The target is an enamine/imine deaminase from Alphaproteobacteria. The site in question is a mostly helical surface, where a small hydrophobic patch lies among charged side chains and neighbouring loops.

Target sequence: MLKIVNKGARSDLPFSPAIVAGDMVFVSGQASVGREDGHIINGTFEEEMRRSIENMEAILLAEGLTLDHVINVRCYLARSEDVAEHNRIYAEYFSEPRPTRTTITGVLGTMLKYELDCVAYAPQRRQEAKRD

The starting design is a three-helix minibinder of 80 residues: NEDDEYLEELLEIFLELIENNPDEPLDFFEARVNSLERVYERLVRRMREKGRSTEGLEELWEAFQKIAEAYEEEIKARER

Here is the predicted structure of the unmutated complex.
């Protein structure tokens, strides 16, 4: 059974913030936006990256998961010059064992410096309480 | 500050999750609290690296821990 996750920044665009499919949670691209209104919040690369990751973290938490449950991440950077800073900050959020990762630079146009999406896996989401 | 506000927001999400899932087993509850503790530790480390006071984060976490302990005891009482 699929569950549409309604937590996350508001958007009129045609996508779900996340979908739960069994033990898997698929999270749409998260960027530096306000969680209540979905408006872009510009800042330094670091500020936008941290807000993006933390927007994703909040969606996962609403489903009872944390970044420790993430198994795959796709990272989108506007500028290749930010890759070194990206890797330093990224390590604060994704500790060992780290998820699989793809990083793409030179995207996002001029309005955003960073965006990411993920897939999370949580077998314990299934409640296996047993009745005697 | 922004880190204090973020932690507070996450704690509110967690508390709402607990209230909406009253039959969650104790070990699942404890795992979620442990995961939030790692978030807290990350935020404290970040503030210390910036040379900023961690008092706000510490006060939020301590208040949350008291609430989590009370809820844990309620779960234990229901599970005997």
């Amino acid at each position: 059974m699929l569950k549409i996750v309604n937590k996350g920044a508001r958007s009129d665009l045609p996508f779900s913030p996340a979908i739960v499919a069994g033990d898997m949670v698929f999270v749409s691209g998260q960027a530096s936006v306000g969680r209540e209104d979905g408006h872009i919040i510009n800042g330094t690369f670091e500020e936008e990256m941290r807000r993006s990751i933390e927007n994703m973290e909040a969606i996962l938490l609403a489903e009872g998961l944390t970044l420790d449950h993430v198994i795959n991440v796709r990272c989108y950077l506007a500028r290749s010059e930010d890759v070194a800073e990206h890797n330093r900050i990224y390590a604060e959020y994704f500790s060992e064992p780290r998820p699989t990762r793809t990083t793409i630079t030179g995207v996002l146009g001029t309005m955003l410096k960073y965006e990411l999406d993920c897939v999370a896996y949580a077998p314990q989401r299934r409640q296996e309480a047993k009745r005697d | 500050n922004e880190d204090d506000e973020y932690l507070e927001e996450l704690l509110e999400i967690f508390l709402e999750l607990i209230e909406n899932n009253p039959d969650e087993p104790l070990d699942f509850f404890e795992a979620r609290v442990n995961s939030l503790e790692r978030v807290y530790e990350r935020l404290v480390r970040r503030m210390r690296e910036k040379g900023r006071s961690t008092e706000g984060l510490e006060e939020l976490w301590e208040a949350f821990q008291k609430i989590a302990e009370a809820y844990e005891e309620e779960i234990k009482a229901r599970e005997r």

Nothing here was measured: every structure and every effect on binding is a model's prediction. Each variant is built on the running best, initially the starting design, and compared with it.

## Variant 1: Y6F+R42M

Engineered into the running best, Y6F+R42M is predicted to loosen binding sharply. Y6, on binder helix 1, hydrogen-bonds to target E57 and the backbone of E54, while R42, on helix 2, forms salt bridges with both glutamates. The model cannot place the variant reliably, but losing both the hydroxyl and the positive charge plausibly leaves this acidic pair short of partners.

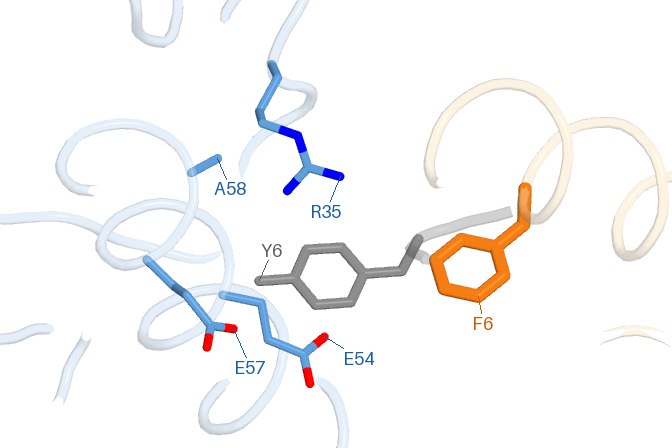
Y6F overlaid on the earlier pose near target R35, E54 and E57, with the old side chain gray, the new one orange and target residues blue. These views use one predicted model apiece and draw its polar contacts as dashes; the text goes by what most predictions agree on, which may be fewer bonds.

## Variant 2: E9K+E16D+D23F+R32K

All told, E9K+E16D+D23F+R32K is expected to bind far more weakly. Binder E9 and E16 originally pair with target R35 and K7, R32 rests against target G64, and loop residue D23 has no stable contact. No dependable pose emerges. Putting lysine opposite an arginine is a likely liability, though the blame may be shared.

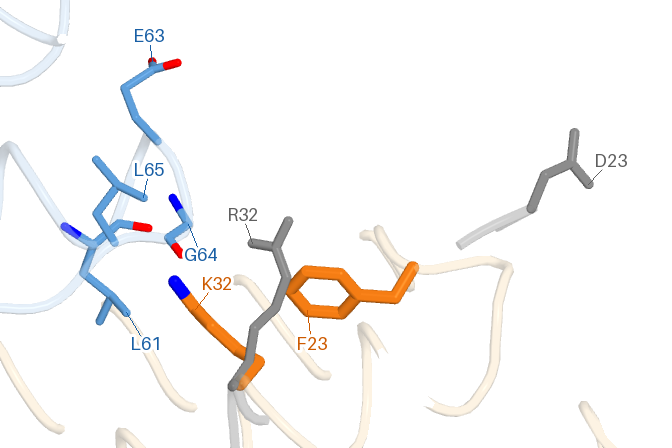
R32K and D23F overlaid on the earlier pose, with target L61, E63, G64 and L65.

## Variant 3: R46M+G56E

The R46M+G56E change seems to hurt predicted binding badly. On binder helix 2, R46 sits close to the like-charged target R50, but also bonds with target E54 and Y93. Methionine would give up those polar links along with any repulsion. Binder position 56, on helix 3, has no lasting contact to lose, and the variant's placement is uncertain.

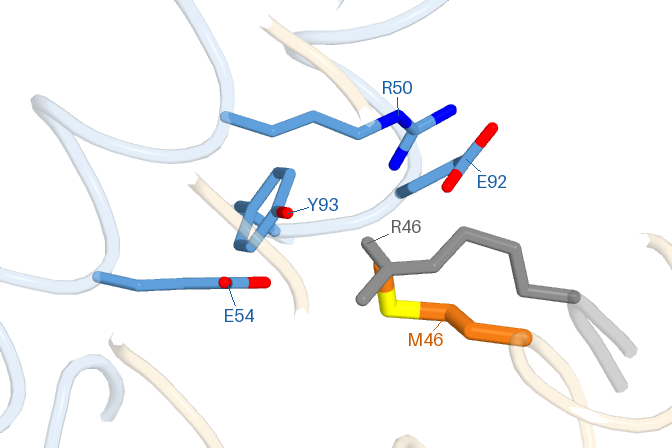
R46M overlaid on the earlier pose, with target R50, E54, E92 and Y93.

## Variant 4: L17V+E24R

With L17V+E24R, the modelled binder holds the target more firmly, and this becomes the running best. On helix 1, L17 only grazes the hydrophobic patch, whereas the shorter valine settles against target A62. Binder loop position 24 stays out of steady contact.

The pose also shifts. Binder R32 trades packing for a hydrogen bond to the target's G64 backbone, S35 gains one to target D68, and L36 leaves target L61. The benefit may come from this reseating as a whole.

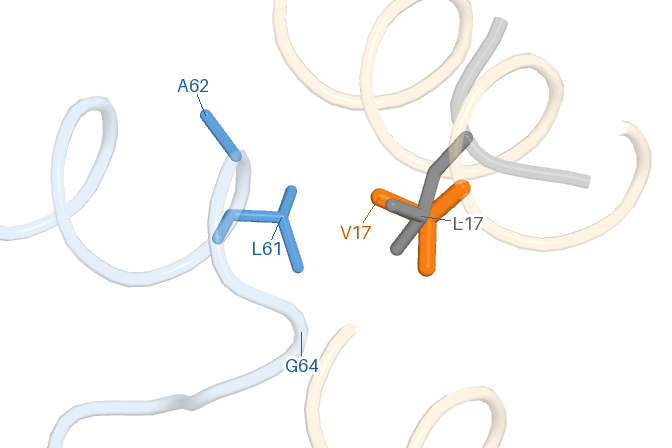
L17V beside target L61, A62 and G64.

## Variant 5: D3P+D27S+A31T+E73K

Added to the running best, D3P+D27S+A31T+E73K greatly tightens predicted binding, and all four replacements are carried forward. The contacts do not explain why: binder D27 merely brushes target R125 and E128, and none of the new residues engages the target consistently. Proline near the start of helix 1 or serine near the start of helix 2 might help define those helix ends, but that is conjecture.

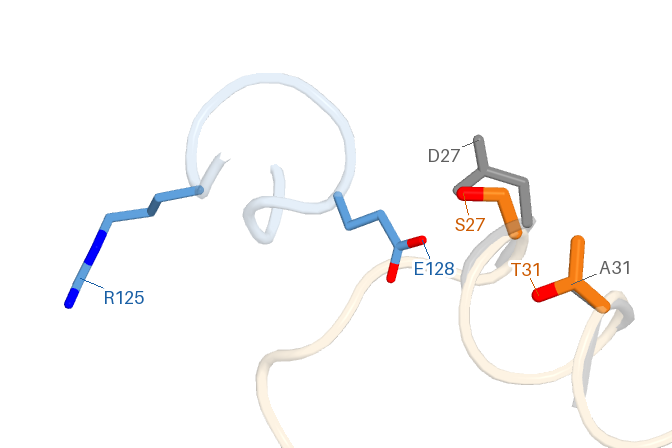
D27S and A31T, with target R125 and E128.

## Variant 6: N1D+D23Y+R38H+R42M

Overall, N1D+D23Y+R38H+R42M is computed to bind much more weakly. The binder's loop positions 1 and 23 have little contact, but R38 pairs with target D68, and R42 with target E54 and E57. Methionine and a mostly neutral histidine are poor substitutes for those charges, which may be why no convincing complex appears.

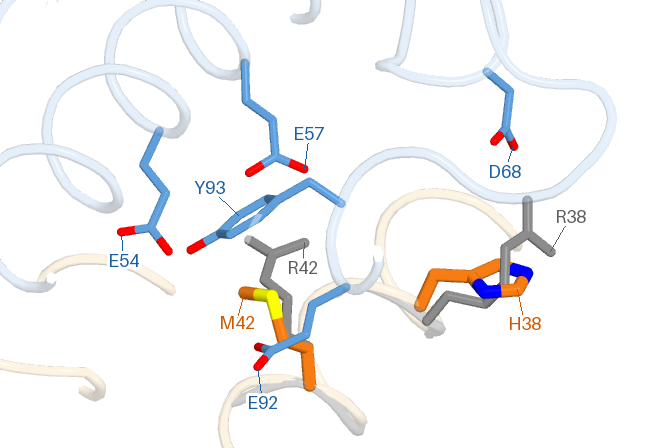
R42M and R38H overlaid on the earlier pose, with target E54, E57, D68 and Y93.

## Variant 7: L15F+S35A

The L15F+S35A change appears very costly in the model. At position 35 on binder helix 2, alanine still touches target T66 but lacks serine's hydroxyl for bonding to D68. Binder position 15 stays off the interface. Elsewhere, binder E9 and F14 lose packing against target R35 and L61, and R32 loses a hydrogen bond to target H69. The serine's bond may help hold this arrangement together.

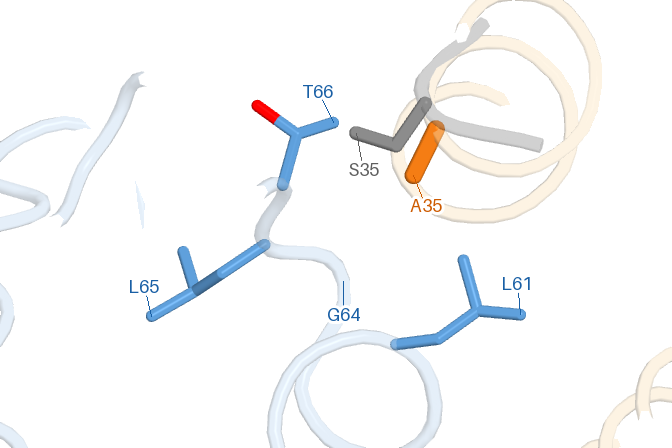
S35A near target L61, G64 and T66, with the old binder laid onto the new pose.

## Variant 8: S35H+R42Y

With S35H+R42Y, the binder is predicted to hold the target far less firmly. Both replacements put rings on helix 2, where a small serine bonds to target D68 and a flexible arginine reaches target E54 and E57. Crowding and lost charge are reasonable suspects, although there is no trustworthy pose to check.

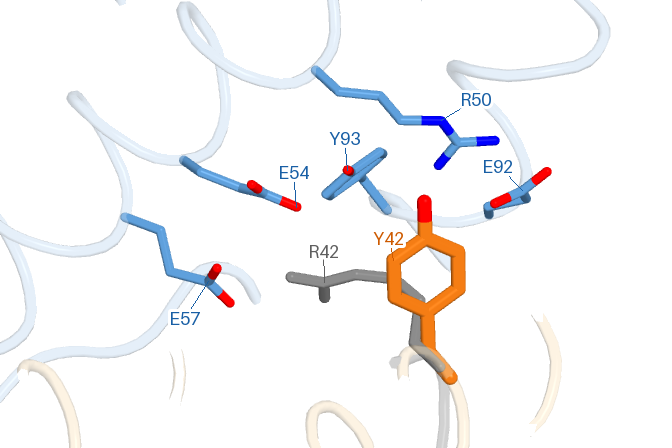
R42Y overlaid on the earlier pose, with target E54, E57 and Y93.

## Variant 9: E9K+F28H+R38Y+R42V

Built into the running best, E9K+F28H+R38Y+R42V severely loosens computed binding. Binder F28 only skims target G64, but the other three original residues form salt bridges, with target R35, D68, E54 and E57. Reversing one charge and removing two probably spoils the electrostatic match along both helices, and the pose is left unresolved.

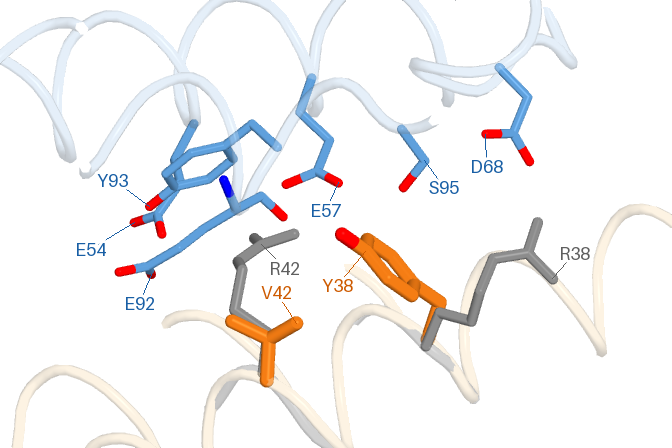
R38Y and R42V overlaid on the earlier pose, with target E54, E57, D68 and Y93.

## Variant 10: R32L+R80Q

All told, R32L+R80Q is predicted to bind more strongly, making it the running best. On binder helix 2, R32 hydrogen-bonds to the target's G64 backbone and H69 and pairs with its E128. Leucine gives these up to nestle against target L61 and G64, suggesting that nonpolar packing suits this spot better.

Binder F28 now rests on target G64 too, while F14 eases off target L61 and S35 loses its bond to target D68. The binder's terminal position 80 has no stable contact either way.

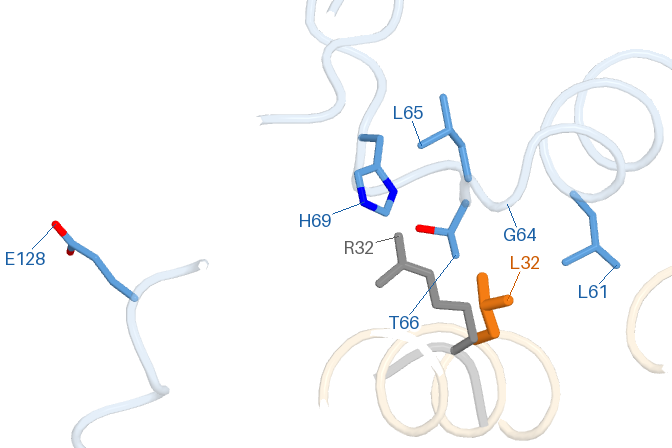
R32L among target L61, G64, H69 and E128.

## Variant 11: N1K+L10W

The N1K+L10W change looks strongly harmful to predicted binding. Binder L10, on helix 1, fits against target A58 and L61. Tryptophan extends to target E54 and E57 as well, and the new terminal lysine pairs with target E36. But the pose shifts: binder Y6 swaps its original hydrogen bonds for a different one to target E54, and E9 loses packing against target R35. The large ring may be displacing its neighbours.

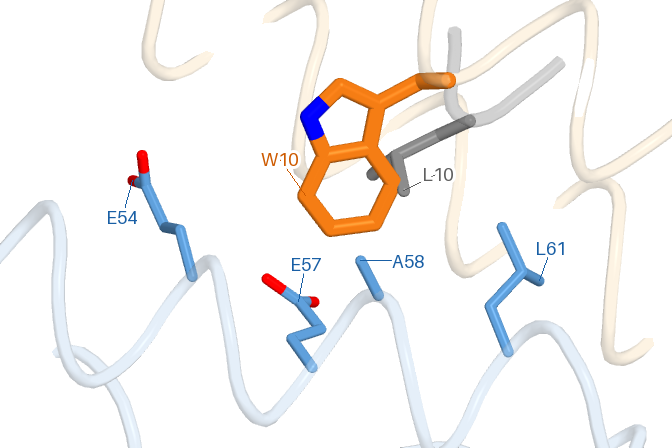
L10W beside target E54, E57, A58 and L61.

## Variant 12: N1D+R42K+L43F+R46S

With N1D+R42K+L43F+R46S, the binder's expected hold is far weaker. Binder N1 and L43 make only glancing contact, whereas R42 and R46 both engage target E54 and Y93. Lysine keeps the charge but lacks arginine's broad hydrogen-bonding group, and serine is much shorter. Either could matter, but the model settles on no clear arrangement.

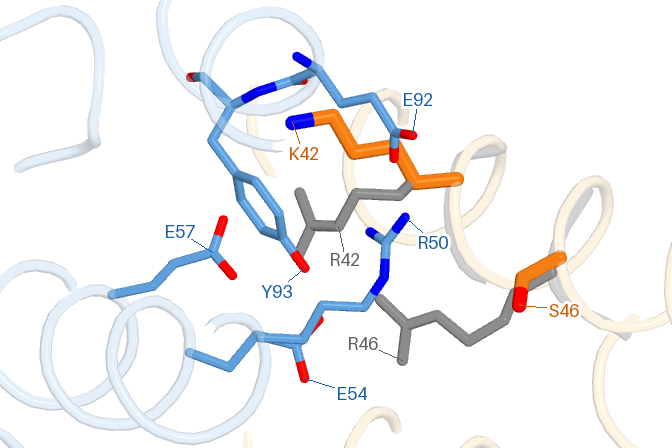
R42K and R46S overlaid on the earlier pose, with target R50, E54, E57 and Y93.

## Variant 13: Y6W+E9I+R38N+L43I

Introduced into the running best, Y6W+E9I+R38N+L43I loosens modelled binding. Binder W6 lies against target E54 and A58 without tyrosine's hydrogen bonds, and I9 touches target R35 without a salt bridge. On helix 2, N38 drops the link to target D68, I43 makes no lasting contact, and R42 loses its bridge to target E54. Packing apparently cannot make up for the missing polar interactions.

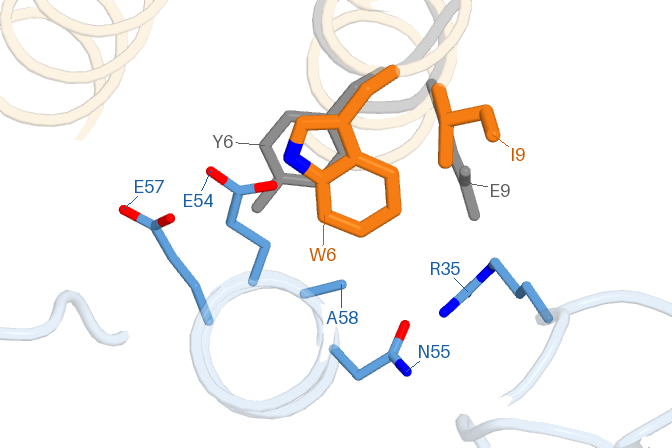
Y6W and E9I, with target R35, E54, E57 and A58.

## Variant 14: F28T+R46L

On balance, F28T+R46L binds much more weakly in the prediction. Binder L46 still leans on target R50 but cannot reproduce arginine's bonds to E54 and Y93. At the other end of helix 2, threonine loses phenylalanine's contact with target G64. Both losses could contribute, despite a new hydrogen bond from binder S35 to target T66.

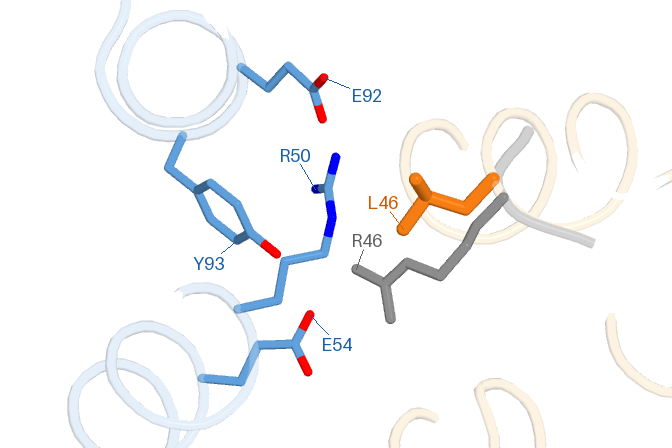
R46L beside target R50, E54, E92 and Y93.

## Variant 15: V17I+R42Q

The V17I+R42Q change seems to hurt computed affinity a great deal. Binder I17 meets target A62 as valine does. Q42 stays against target Y93 but forfeits the salt bridges to E54 and E57, and binder R46 loses its hydrogen bond to that tyrosine. The likeliest reading is that a neutral polar side chain is not enough beside these glutamates.

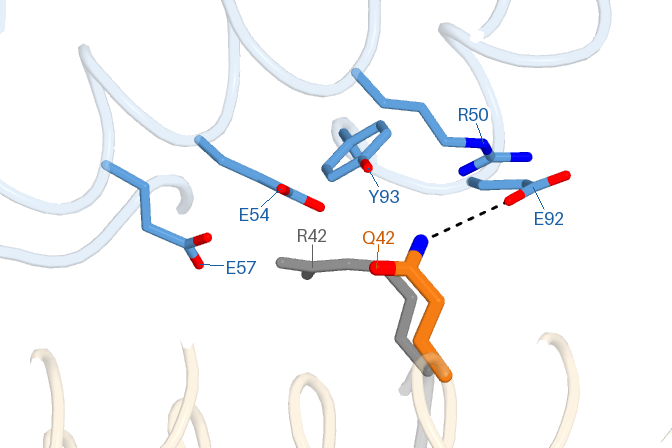
R42Q beside target E54, E57 and Y93.

## Variant 16: N1D+F14L+V17I+F28Y

With N1D+F14L+V17I+F28Y, the modelled binder grips far less firmly. On helix 1, position 14 still grazes target L61, and position 17 still meets target A62. Binder Y28 touches target G64 more lightly than phenylalanine does, while D1 gains a salt bridge to target R51 and S35 a hydrogen bond to target T66. These modest differences do not account for so large a drop.

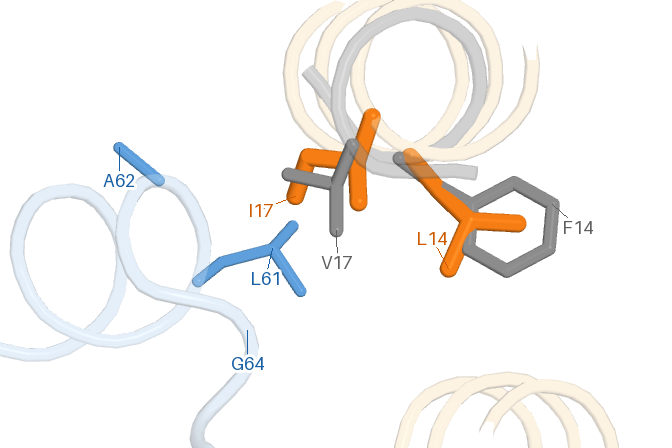
V17I and F14L, with target L61, A62 and G64.

## Variant 17: L15F+S35A

Engineered into the current running best, L15F+S35A roughly preserves predicted binding and is not carried forward. Binder A35 touches target T66 as serine does, and position 15 remains off the interface. The same pair is costly in variant 7, where S35 bonds to target D68. That bond is already gone here, so the hydroxyl may matter only when it has a partner.

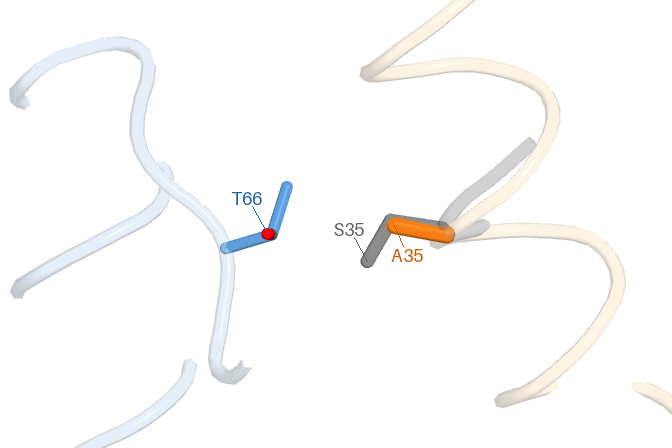
S35A beside target T66.

## Variant 18: I13L+R46M

All told, I13L+R46M is expected to bind far more weakly. On binder helix 1, leucine keeps contact with target A62 but exchanges L61 for A58. Binder M46 only brushes target R50 and E92, losing the bonds to E54 and Y93. Binder R42 also lets go of target E54, and E9 loses packing on target R35, though Y6 gains some on target E57. Disruption around target E54 is a plausible cause.

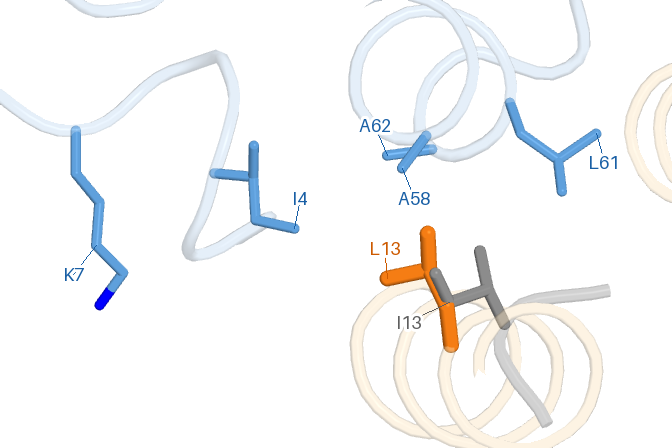
I13L near target A58, L61 and A62.

## The final design

The overall best is variant 10, predicted to bind far better than the start. It carries D3P+L17V+E24R+D27S+A31T+R32L+E73K+R80Q.

Final sequence: NEPDEYLEELLEIFLEVIENNPDRPLSFFETLVNSLERVYERLVRRMREKGRSTEGLEELWEAFQKIAEAYEKEIKAREQ

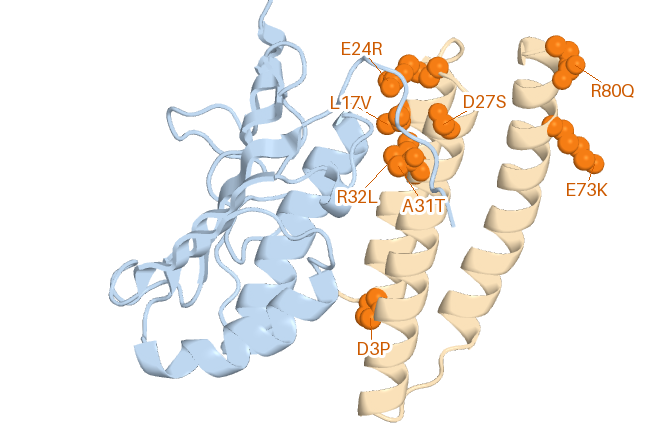
The final complex, with the target pale blue, the binder pale orange and side chains that differ from the start as orange spheres.

## What this target wants

The predictions favor arginines at binder positions 38, 42 and 46, facing target D68, E57, E54 and Y93. On helix 1, they favor a hydrogen-bonding tyrosine at 6 and a glutamate at 9 opposite target R35.

Over the target's A58, L61, A62 and G64, they favor nonpolar side chains: binder L10, I13, V17, F28 and L32. A small residue suits binder position 35 against target T66, with serine preferred when it can reach target D68.

They argue against replacing the three arginines, putting a positive charge at binder position 9, or adding tryptophan's bulk at 10. Because every variant combines replacements, these preferences for individual positions remain inferences.